The target was a bacterial glutaredoxin, possibly one domain of a longer protein. Its binding site comprised a glycine-containing loop, the preceding helix and a neighbouring, partly hydrophobic surface.

Target sequence: MPIVELYTSPFCGYCIVAKRLLVDRNLNYVEVDLSNEPNRRSEMLLRSGGSHTVPQIFINNKHVGGCNELRALDRSGELSKMIST

Starting nanobody sequence: QVQLQESGGGLVQAGGSLRLSCAASGSISRFNALGWYRQAPGKLRELVAAISREVPTYYADSVKGRFTISRDNAKNTVYLQMNSLKAEDTAVYYCNAKLNEGDSSIDYWGQGTQVTVSS

Predicted complex (target, then binder):
């Protein structure tokens, strides 16, 4: 049910970990690969409050952060709660 | 090693105003981005507003036209002016500063200040 968006680039280990976590939780996501759409880097900067790194992850338009922040949501059970509604 | 301390929170009636301050222990001019997040119980933390070197000032849709972020480099302070407050603005507000170094980004967070909007 939640809308998940990720900004990524090639050869990004944390991007792979984040996507694997989402797949393991049966969450669909929209990926913005910055190598394919470099003009969207400024969009990532704006929505993340100025973060330069990938991945940047958004759930229902809210800035979660990167891979570590997504893993924290998963460990706390917050991610599972979003799936059930 | 930067410390951020928020102040200015409290209880306010709907329609009222508050100004939050975030005092930094060092120069804020060195940060790539300065911002405010908020988190209500049981909700995801959300970015409310941010000033960045590279892109226009950001405001969440829910606060556009009501909130204004500003900075005073001489006082090393970031502000959030909150007008026309609504019950849904009730949250803990956190100051955030981002320092980008090469391929890394370092986030500094304050401890938060409670804003409670009564109806």
């Amino acid at each position: 049910m939640p809308i998940v968006e990720l900004y990524t680039s090639p050869f990004c280990g944390y991007c792979i970990v984040a996507k694997r976590l989402l797949v393991d939780r049966n969450l669909n996501y929209v990926e913005v690969d910055l190598s394919n759409e470099p003009n969207r880097r400024s969009e990532m900067l704006l929505r993340s409050g100025g973060s330069h790194t990938v991945p940047q992850i958004f759930i229902n338009n809210k800035h979660v952060g990167g891979c570590n922040e997504l893993r924290a949501l998963d460990r706390s059970g917050e991610l599972s709660k979003m799936i059930s509604t | 090693q930067v410390q951020l301390q928020e102040s200015g929170g409290g209880l306010v009636q709907a329609g009222g105003s508050l100004r939050l301050s975030c005092a930094a222990s060092g120069s804020i001019s060195r940060f790539n981005a300065l911002g405010w997040y908020r988190q209500a119980p049981g909700k995801l933390r959300e970015l409310v507003a941010a000033i960045s070197r590279e892109v226009p000032t950001y405001y969440a849709d829910s606060v556009k036209g009501r909130f204004t972020i500003s900075r005073d480099n001489a006082k090393n302070t970031v502000y959030l002016q909150m007008n026309s407050l609504k019950a849904e603005d009730t949250a803990v507000y956190y100051c955030n500063a981002k320092l980008n170094e090469g391929d890394s980004s370092i986030d500094y967070w304050g401890q938060g200040t409670q804003v409670t909007v009564s109806s």

All structures and binding outcomes were predicted computationally, not measured. Numbering is sequential along each chain and follows no antibody scheme.

Initially, the binder's CDR2 lay against target helix residues S42, L45 and L46, and both CDR2 and CDR3 met the target loop, G49 to T53. In the binder's framework, Y37 hydrogen-bonded to target H63 and the S48 backbone, L44 rested on target I59, L73 and M82, E46 formed a salt bridge with target K62, and L47 covered target G49. Each step made replacements in the baseline, the best binder design up to that point.

## Step 1: S52A

Binder S52, in CDR2, only grazed target G50. The S52A variant looked like a better binder in the prediction and became the baseline. A52 lightly touched target G49 and G50, while binder E54 lost its contact with target L45 and its hydrogen bond to target H52. A methyl group may suit these glycines better than a hydroxyl that is costly to bury.

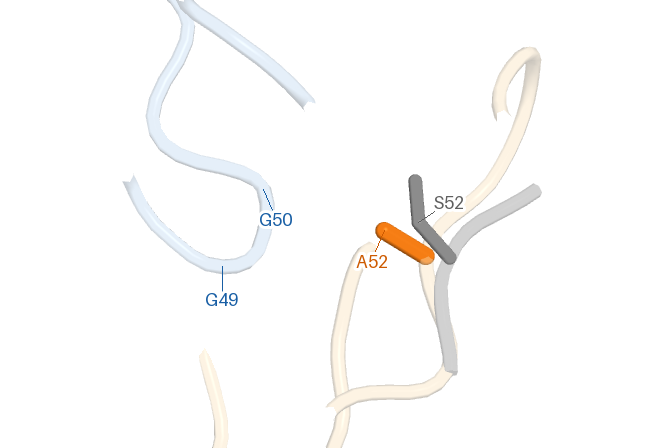
S52A beside target G49 and G50, with the old side chain gray, the new one orange and target residues blue. Only one of the repeated predictions is pictured each time, with dashes for its possible hydrogen bonds; the discussion ignores those that don't recur across predictions.

## Step 2: K98Y

In CDR3, K98 lay along target G49, G50 and S51. K98Y was predicted to be a large setback. No reliable pose emerged; a rigid ring may not fit where the flexible lysine followed the loop.

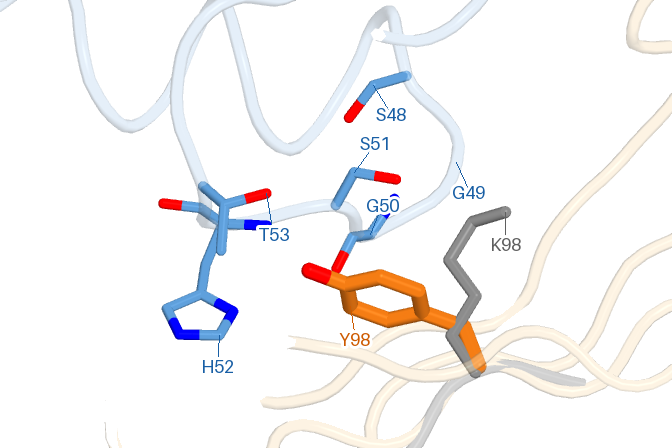
K98Y overlaid on the baseline pose, with target S48 to T53.

## Step 3: N100Y+S105N

In CDR3, N100 contacted and hydrogen-bonded to target H52, while S105 skimmed target H52 and T53. The prediction marked N100Y+S105N as probably a better binder, and both replacements were carried forward. Y100 lay against target H52 without the hydrogen bond. N105 met target S51 and hydrogen-bonded to target T53 and the H52 backbone. Its longer amide plausibly reached groups that serine could not, although the two contributions were not separated here.

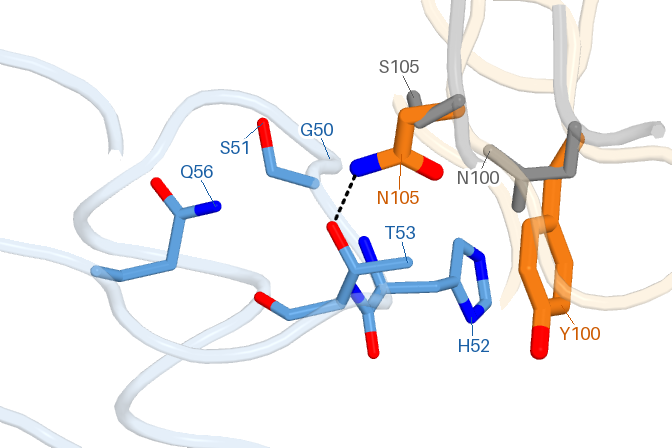
N100Y+S105N with target G50 to T53 and Q56.

## Step 4: Y100R+D103Y

Y100 rested on target H52, and D103, also in CDR3, grazed target T53. Carrying Y100R+D103Y, the binder was predicted to be far weaker than the baseline. It could not be placed reliably, and neither replacement could be singled out.

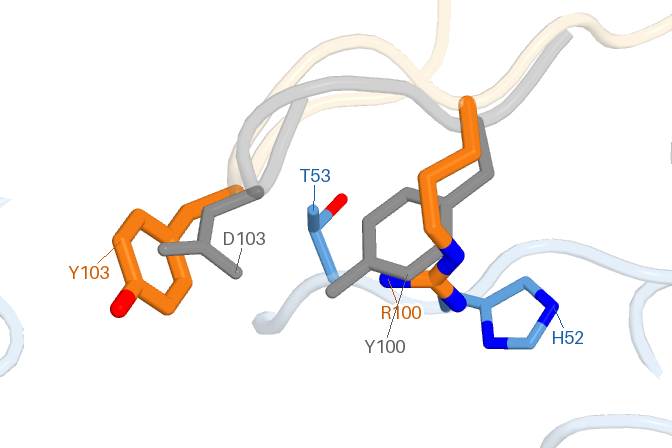
Y100R+D103Y overlaid on the baseline pose, with target H52 and T53.

## Step 5: K98L

K98 ran across target G49 to S51. Versus the baseline, the K98L variant was expected to be much the weaker binder. Its pose was uncertain. Together with K98Y, this suggested a need for lysine's reach, flexibility or charge.

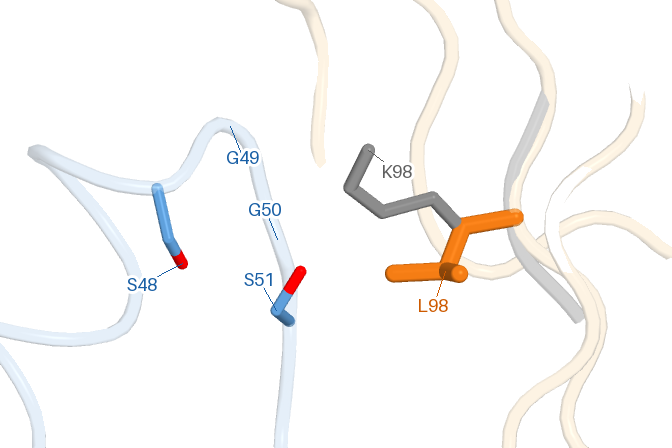
K98L overlaid on the baseline pose, with target S48 to S51.

## Step 6: N105V

N105 touched target S51 and hydrogen-bonded to target H52 and T53. The modelled N105V variant looked like a far worse binder than the baseline. V105 contacted target H52 and binder Y100 gained a hydrogen bond to the target G50 backbone, while binder V55 left target S42. Valine's side chain cannot make the amide's hydrogen bonds, which probably explained the decline.

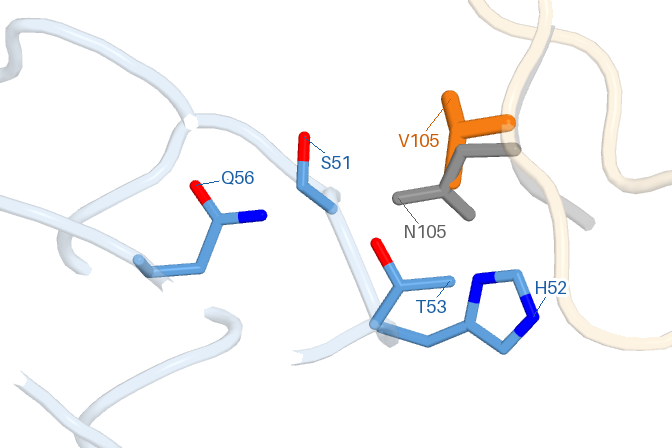
N105V with target S51, H52, T53 and Q56.

## Step 7: D103S+N105F

D103 lay at the edge of target T53, while N105 was hydrogen-bonded to the target loop. D103S+N105F was computed to be a major setback. No dependable pose was found. Exchanging the amide for a bulky ring was a plausible cause, but D103S may have contributed.

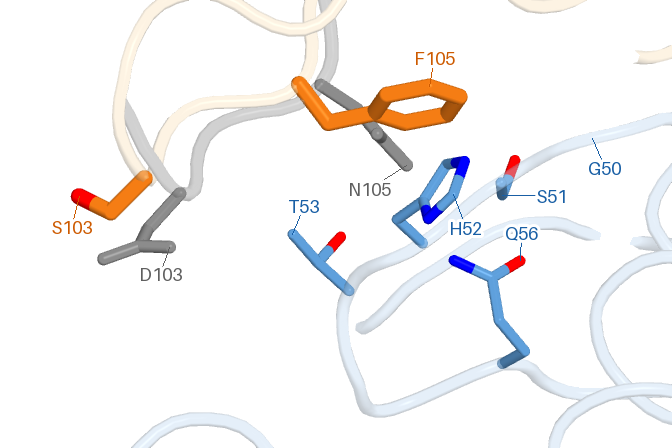
D103S+N105F overlaid on the baseline pose, with target G50 to T53 and Q56.

## Step 8: Y58R

In CDR2, Y58 leaned on target L46. The prediction classed Y58R as a much worse binder. R58 still met target L46, and binder A33 and N105 gained packing against target G50 and T53, respectively. The contacts did not explain the decline, though a charged group may cover leucine less well than a ring.

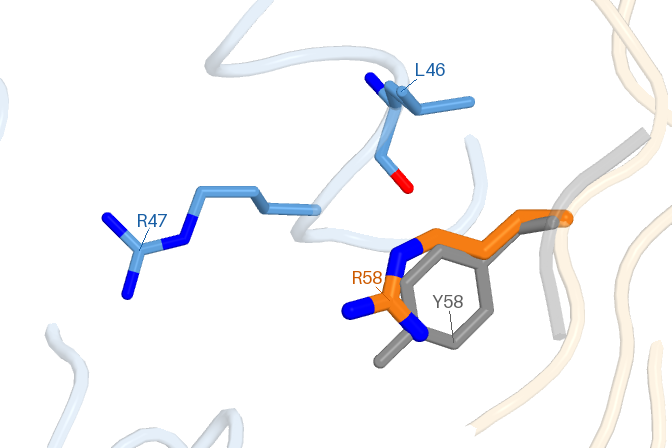
Y58R with target L46 and R47.

## Step 9: Y100L+N105V

Y100 and N105 together engaged target S51 to T53. With Y100L+N105V, the binder was expected to be far weaker than the baseline. Its placement was unresolved, but N105V had already been unfavorable alone and could have sufficed.

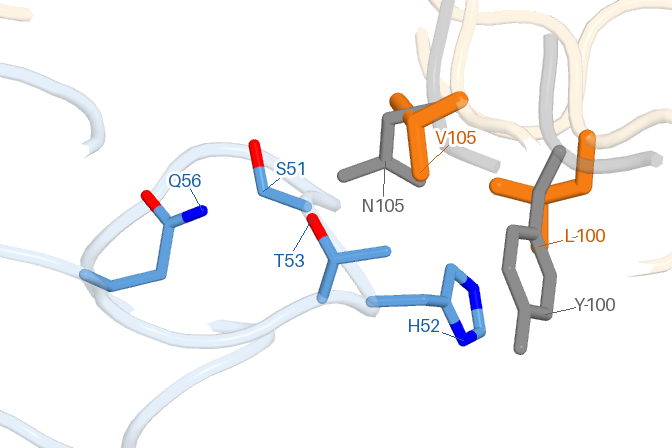
Y100L+N105V overlaid on the baseline pose, with target S51 to T53 and Q56.

## Step 10: Y100L

Y100, which lay against target H52, was replaced alone. Versus the baseline, the Y100L variant was predicted to bind much more weakly. The pose shifted, leaving L100 in faint contact with target Y14. Branched leucine may be a poor substitute for a flat ring against histidine.

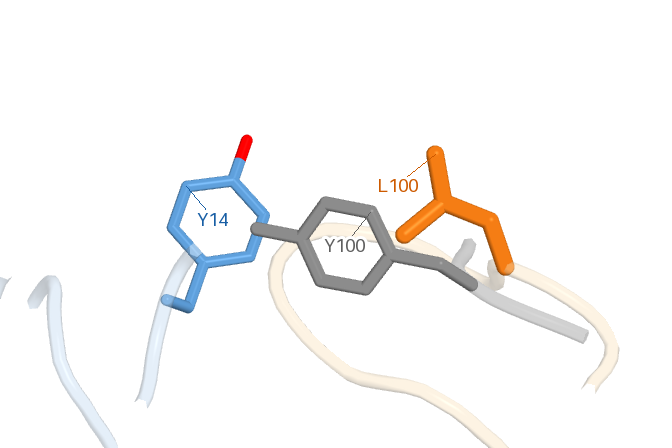
Y100L near target Y14, with the earlier binder overlaid on the new pose.

## Step 11: V55Y+S104I

V55, in CDR2, nestled against target S42, L45 and L46, while S104, in CDR3, brushed target T53. The V55Y+S104I variant looked like a far worse binder in the model. Y55 retained only target L45, and I104 grazed target H52 and T53. Binder Y100 and G102 gained hydrogen bonds to the target loop, but N105 lost its bond to the target H52 backbone. Poorer helix packing or the altered loop contacts could have been responsible.

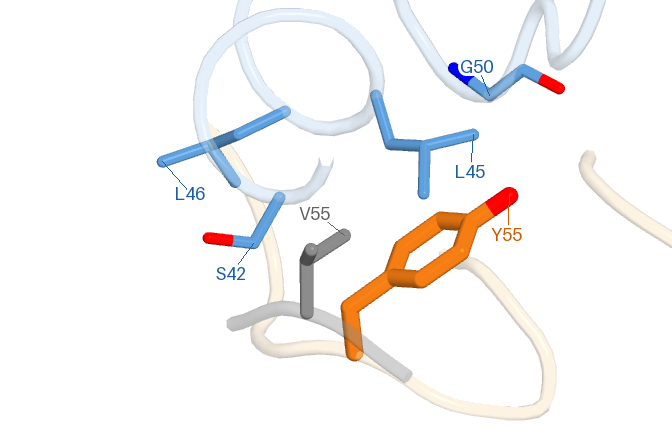
V55Y with target S42, L45, L46 and G50.

## Step 12: P56F

P56, in CDR2, made marginal contact with target L46. P56F was predicted to be a severe setback. No reliable pose was obtained; proline may have helped by shaping CDR2 between V55 and Y58.

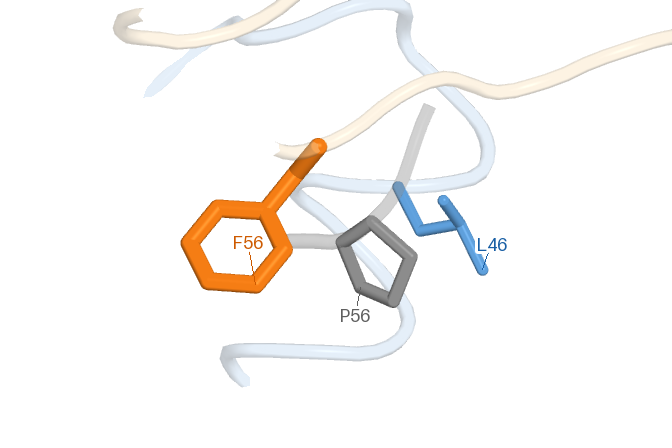
P56F overlaid on the baseline pose, with target L46.

## Step 13: A52T+N105V

Binder A52 skimmed target G49 and G50, and N105 hydrogen-bonded to target H52 and T53. The computation rated A52T+N105V a much worse binder. Binder T52 settled against target G50, but V105 only brushed target S51 to T53. The lost hydrogen bonds probably mattered again, obscuring threonine's own effect.

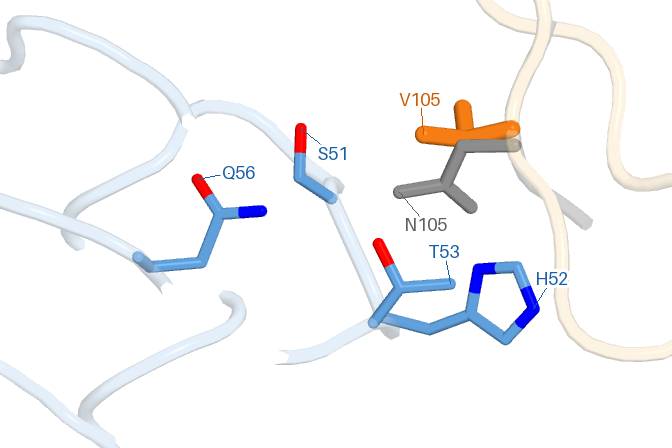
N105V with target S51 to T53 and Q56.

## Step 14: A50V+Y58W

In CDR2, A50 sat on target G49 and Y58 on target L46. Carrying A50V+Y58W, the binder was predicted to be far weaker than the baseline. The pose was uncertain; either enlarged side chain might have crowded an already close fit.

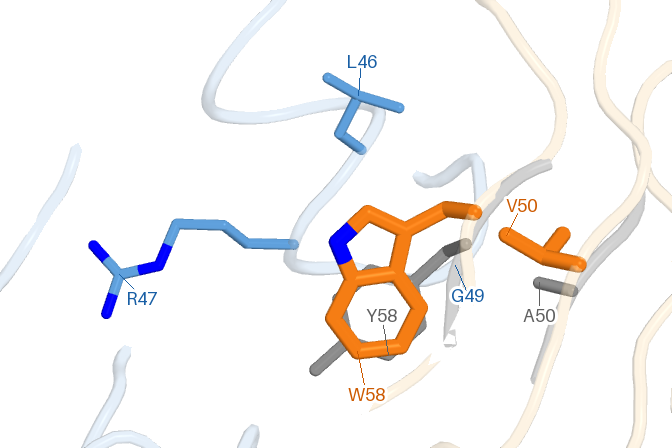
A50V+Y58W with target L46, R47 and G49.

## Step 15: Y58K

Y58 covered target L46. Versus the baseline, the Y58K variant was expected to be much the weaker binder. It could not be positioned with confidence. Like arginine, lysine may have been ill suited to a leucine surface adjoining the positively charged target R47.

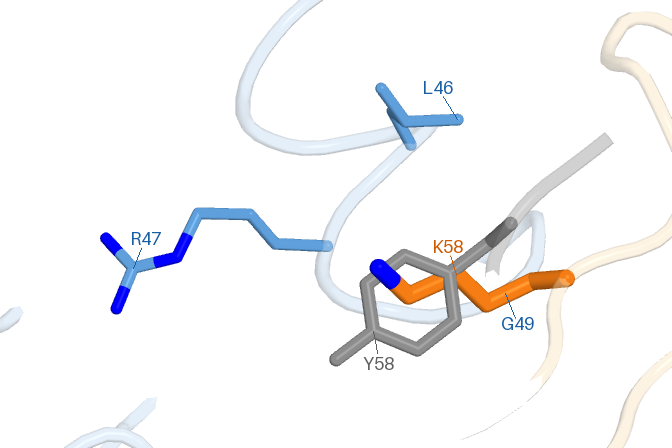
Y58K with target L46, R47 and G49.

## Step 16: A33V+S104I

A33, in CDR1, lightly touched target G49 and G50, as S104 did target T53. The modelled A33V+S104I variant looked like a far worse binder. No dependable pose was available to explain this. S104I had also appeared in step 11 but was never tested alone.

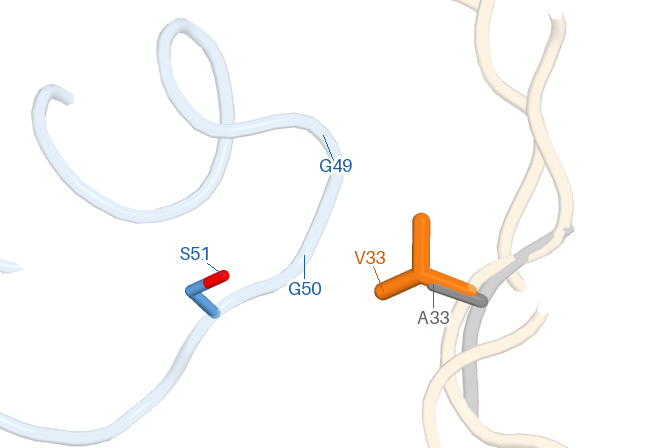
A33V overlaid on the baseline pose, with target G49 to S51.

## Step 17: Y58S+N105H

Y58 contacted target L46, and N105 held target S51 to T53. Y58S+N105H was computed to be a large setback. S58 still touched target L46 and hydrogen-bonded to its backbone, whereas H105 only grazed target T53. Among other shifts, binder Y100 took over the bond to the target H52 backbone and K98 left target G49. The new bonds apparently did not offset losing the ring, the amide or both.

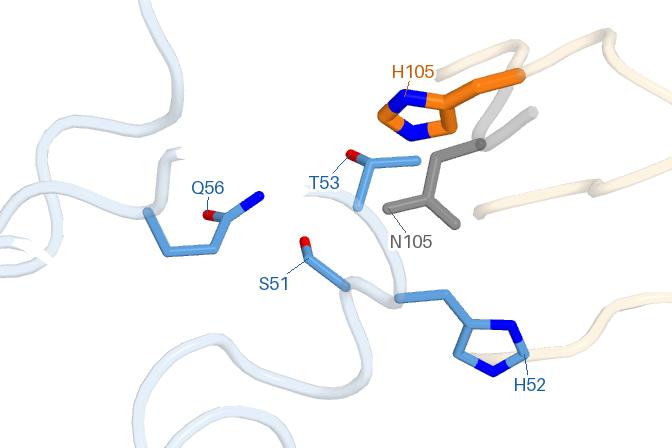
N105H with target S51 to T53 and Q56.

## Step 18: D103N

D103 scarcely reached target T53. The prediction marked D103N as a much worse binder. No reliable pose emerged, and so slight a contact did not explain the result. Because the two residues are similar in shape, the negative charge may have mattered.

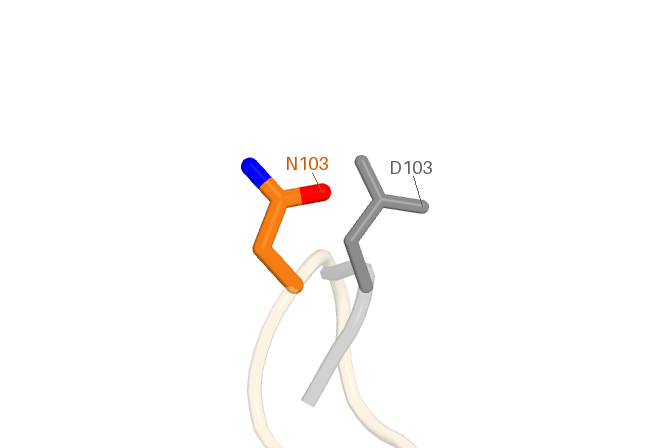
D103N overlaid on the baseline pose, with no target residue close enough to be drawn.

## Step 19: Y100A

Y100 rested against target H52. With Y100A, the binder was predicted to be weaker than the baseline, though less severely than with Y100L. A100 still met target H52, but binder N105 lost target S51 and its bond to the H52 backbone, and binder L44 left target I59. Binder A33 moved onto target G50. Tyrosine may therefore have helped seat N105 on the loop.

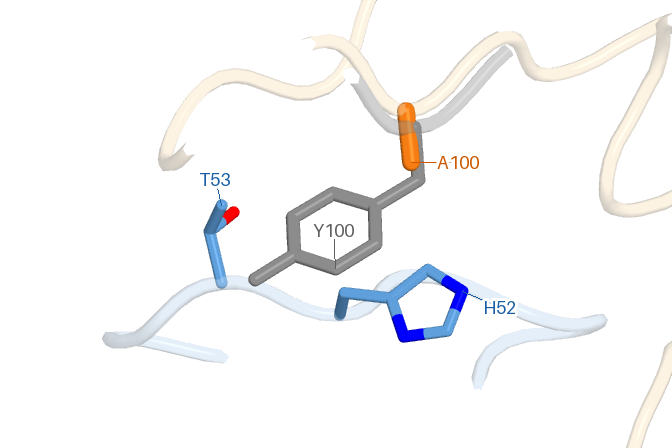
Y100A with target H52 and T53.

## Final design and target preferences

The best design was S52A+N100Y+S105N, which had a confidently modelled interface and was predicted to bind far better than the starting nanobody.

Final sequence: QVQLQESGGGLVQAGGSLRLSCAASGSISRFNALGWYRQAPGKLRELVAAIAREVPTYYADSVKGRFTISRDNAKNTVYLQMNSLKAEDTAVYYCNAKLYEGDSNIDYWGQGTQVTVSS

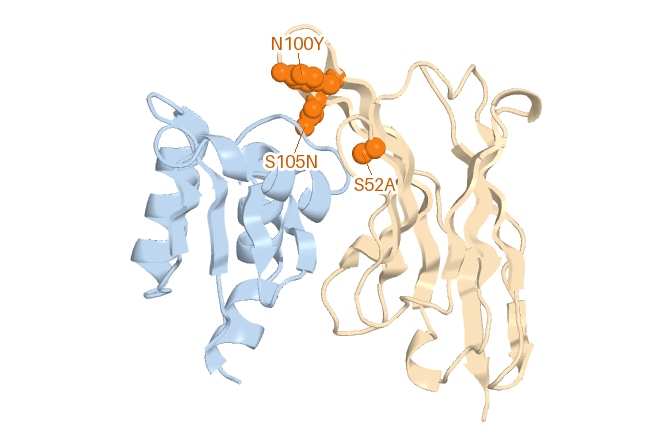
The final complex, with the target pale blue, the binder pale orange and the side chains changed by S52A+N100Y+S105N as orange spheres.

The predictions favored a close fit around the target loop: small alanines at binder positions 50 and 52 facing the glycines, a flexible lysine at 98 alongside them, tyrosine at 100 against target H52, and asparagine at 105 hydrogen-bonding to target T53 and the H52 backbone. On the target helix, they favored the binder's compact V55 and aromatic Y58, although A50 and V55 were replaced only in combinations. Framework residues Y37, L44, E46 and L47 supplied the remaining polar and hydrophobic contacts and were never varied.

The predictions disfavored tyrosine or leucine at binder position 98, positive charge at 58, leucine or alanine at 100, and valine at 105. They also argued for keeping P56 and D103, where light contact with the target did not mean that replacement was tolerated.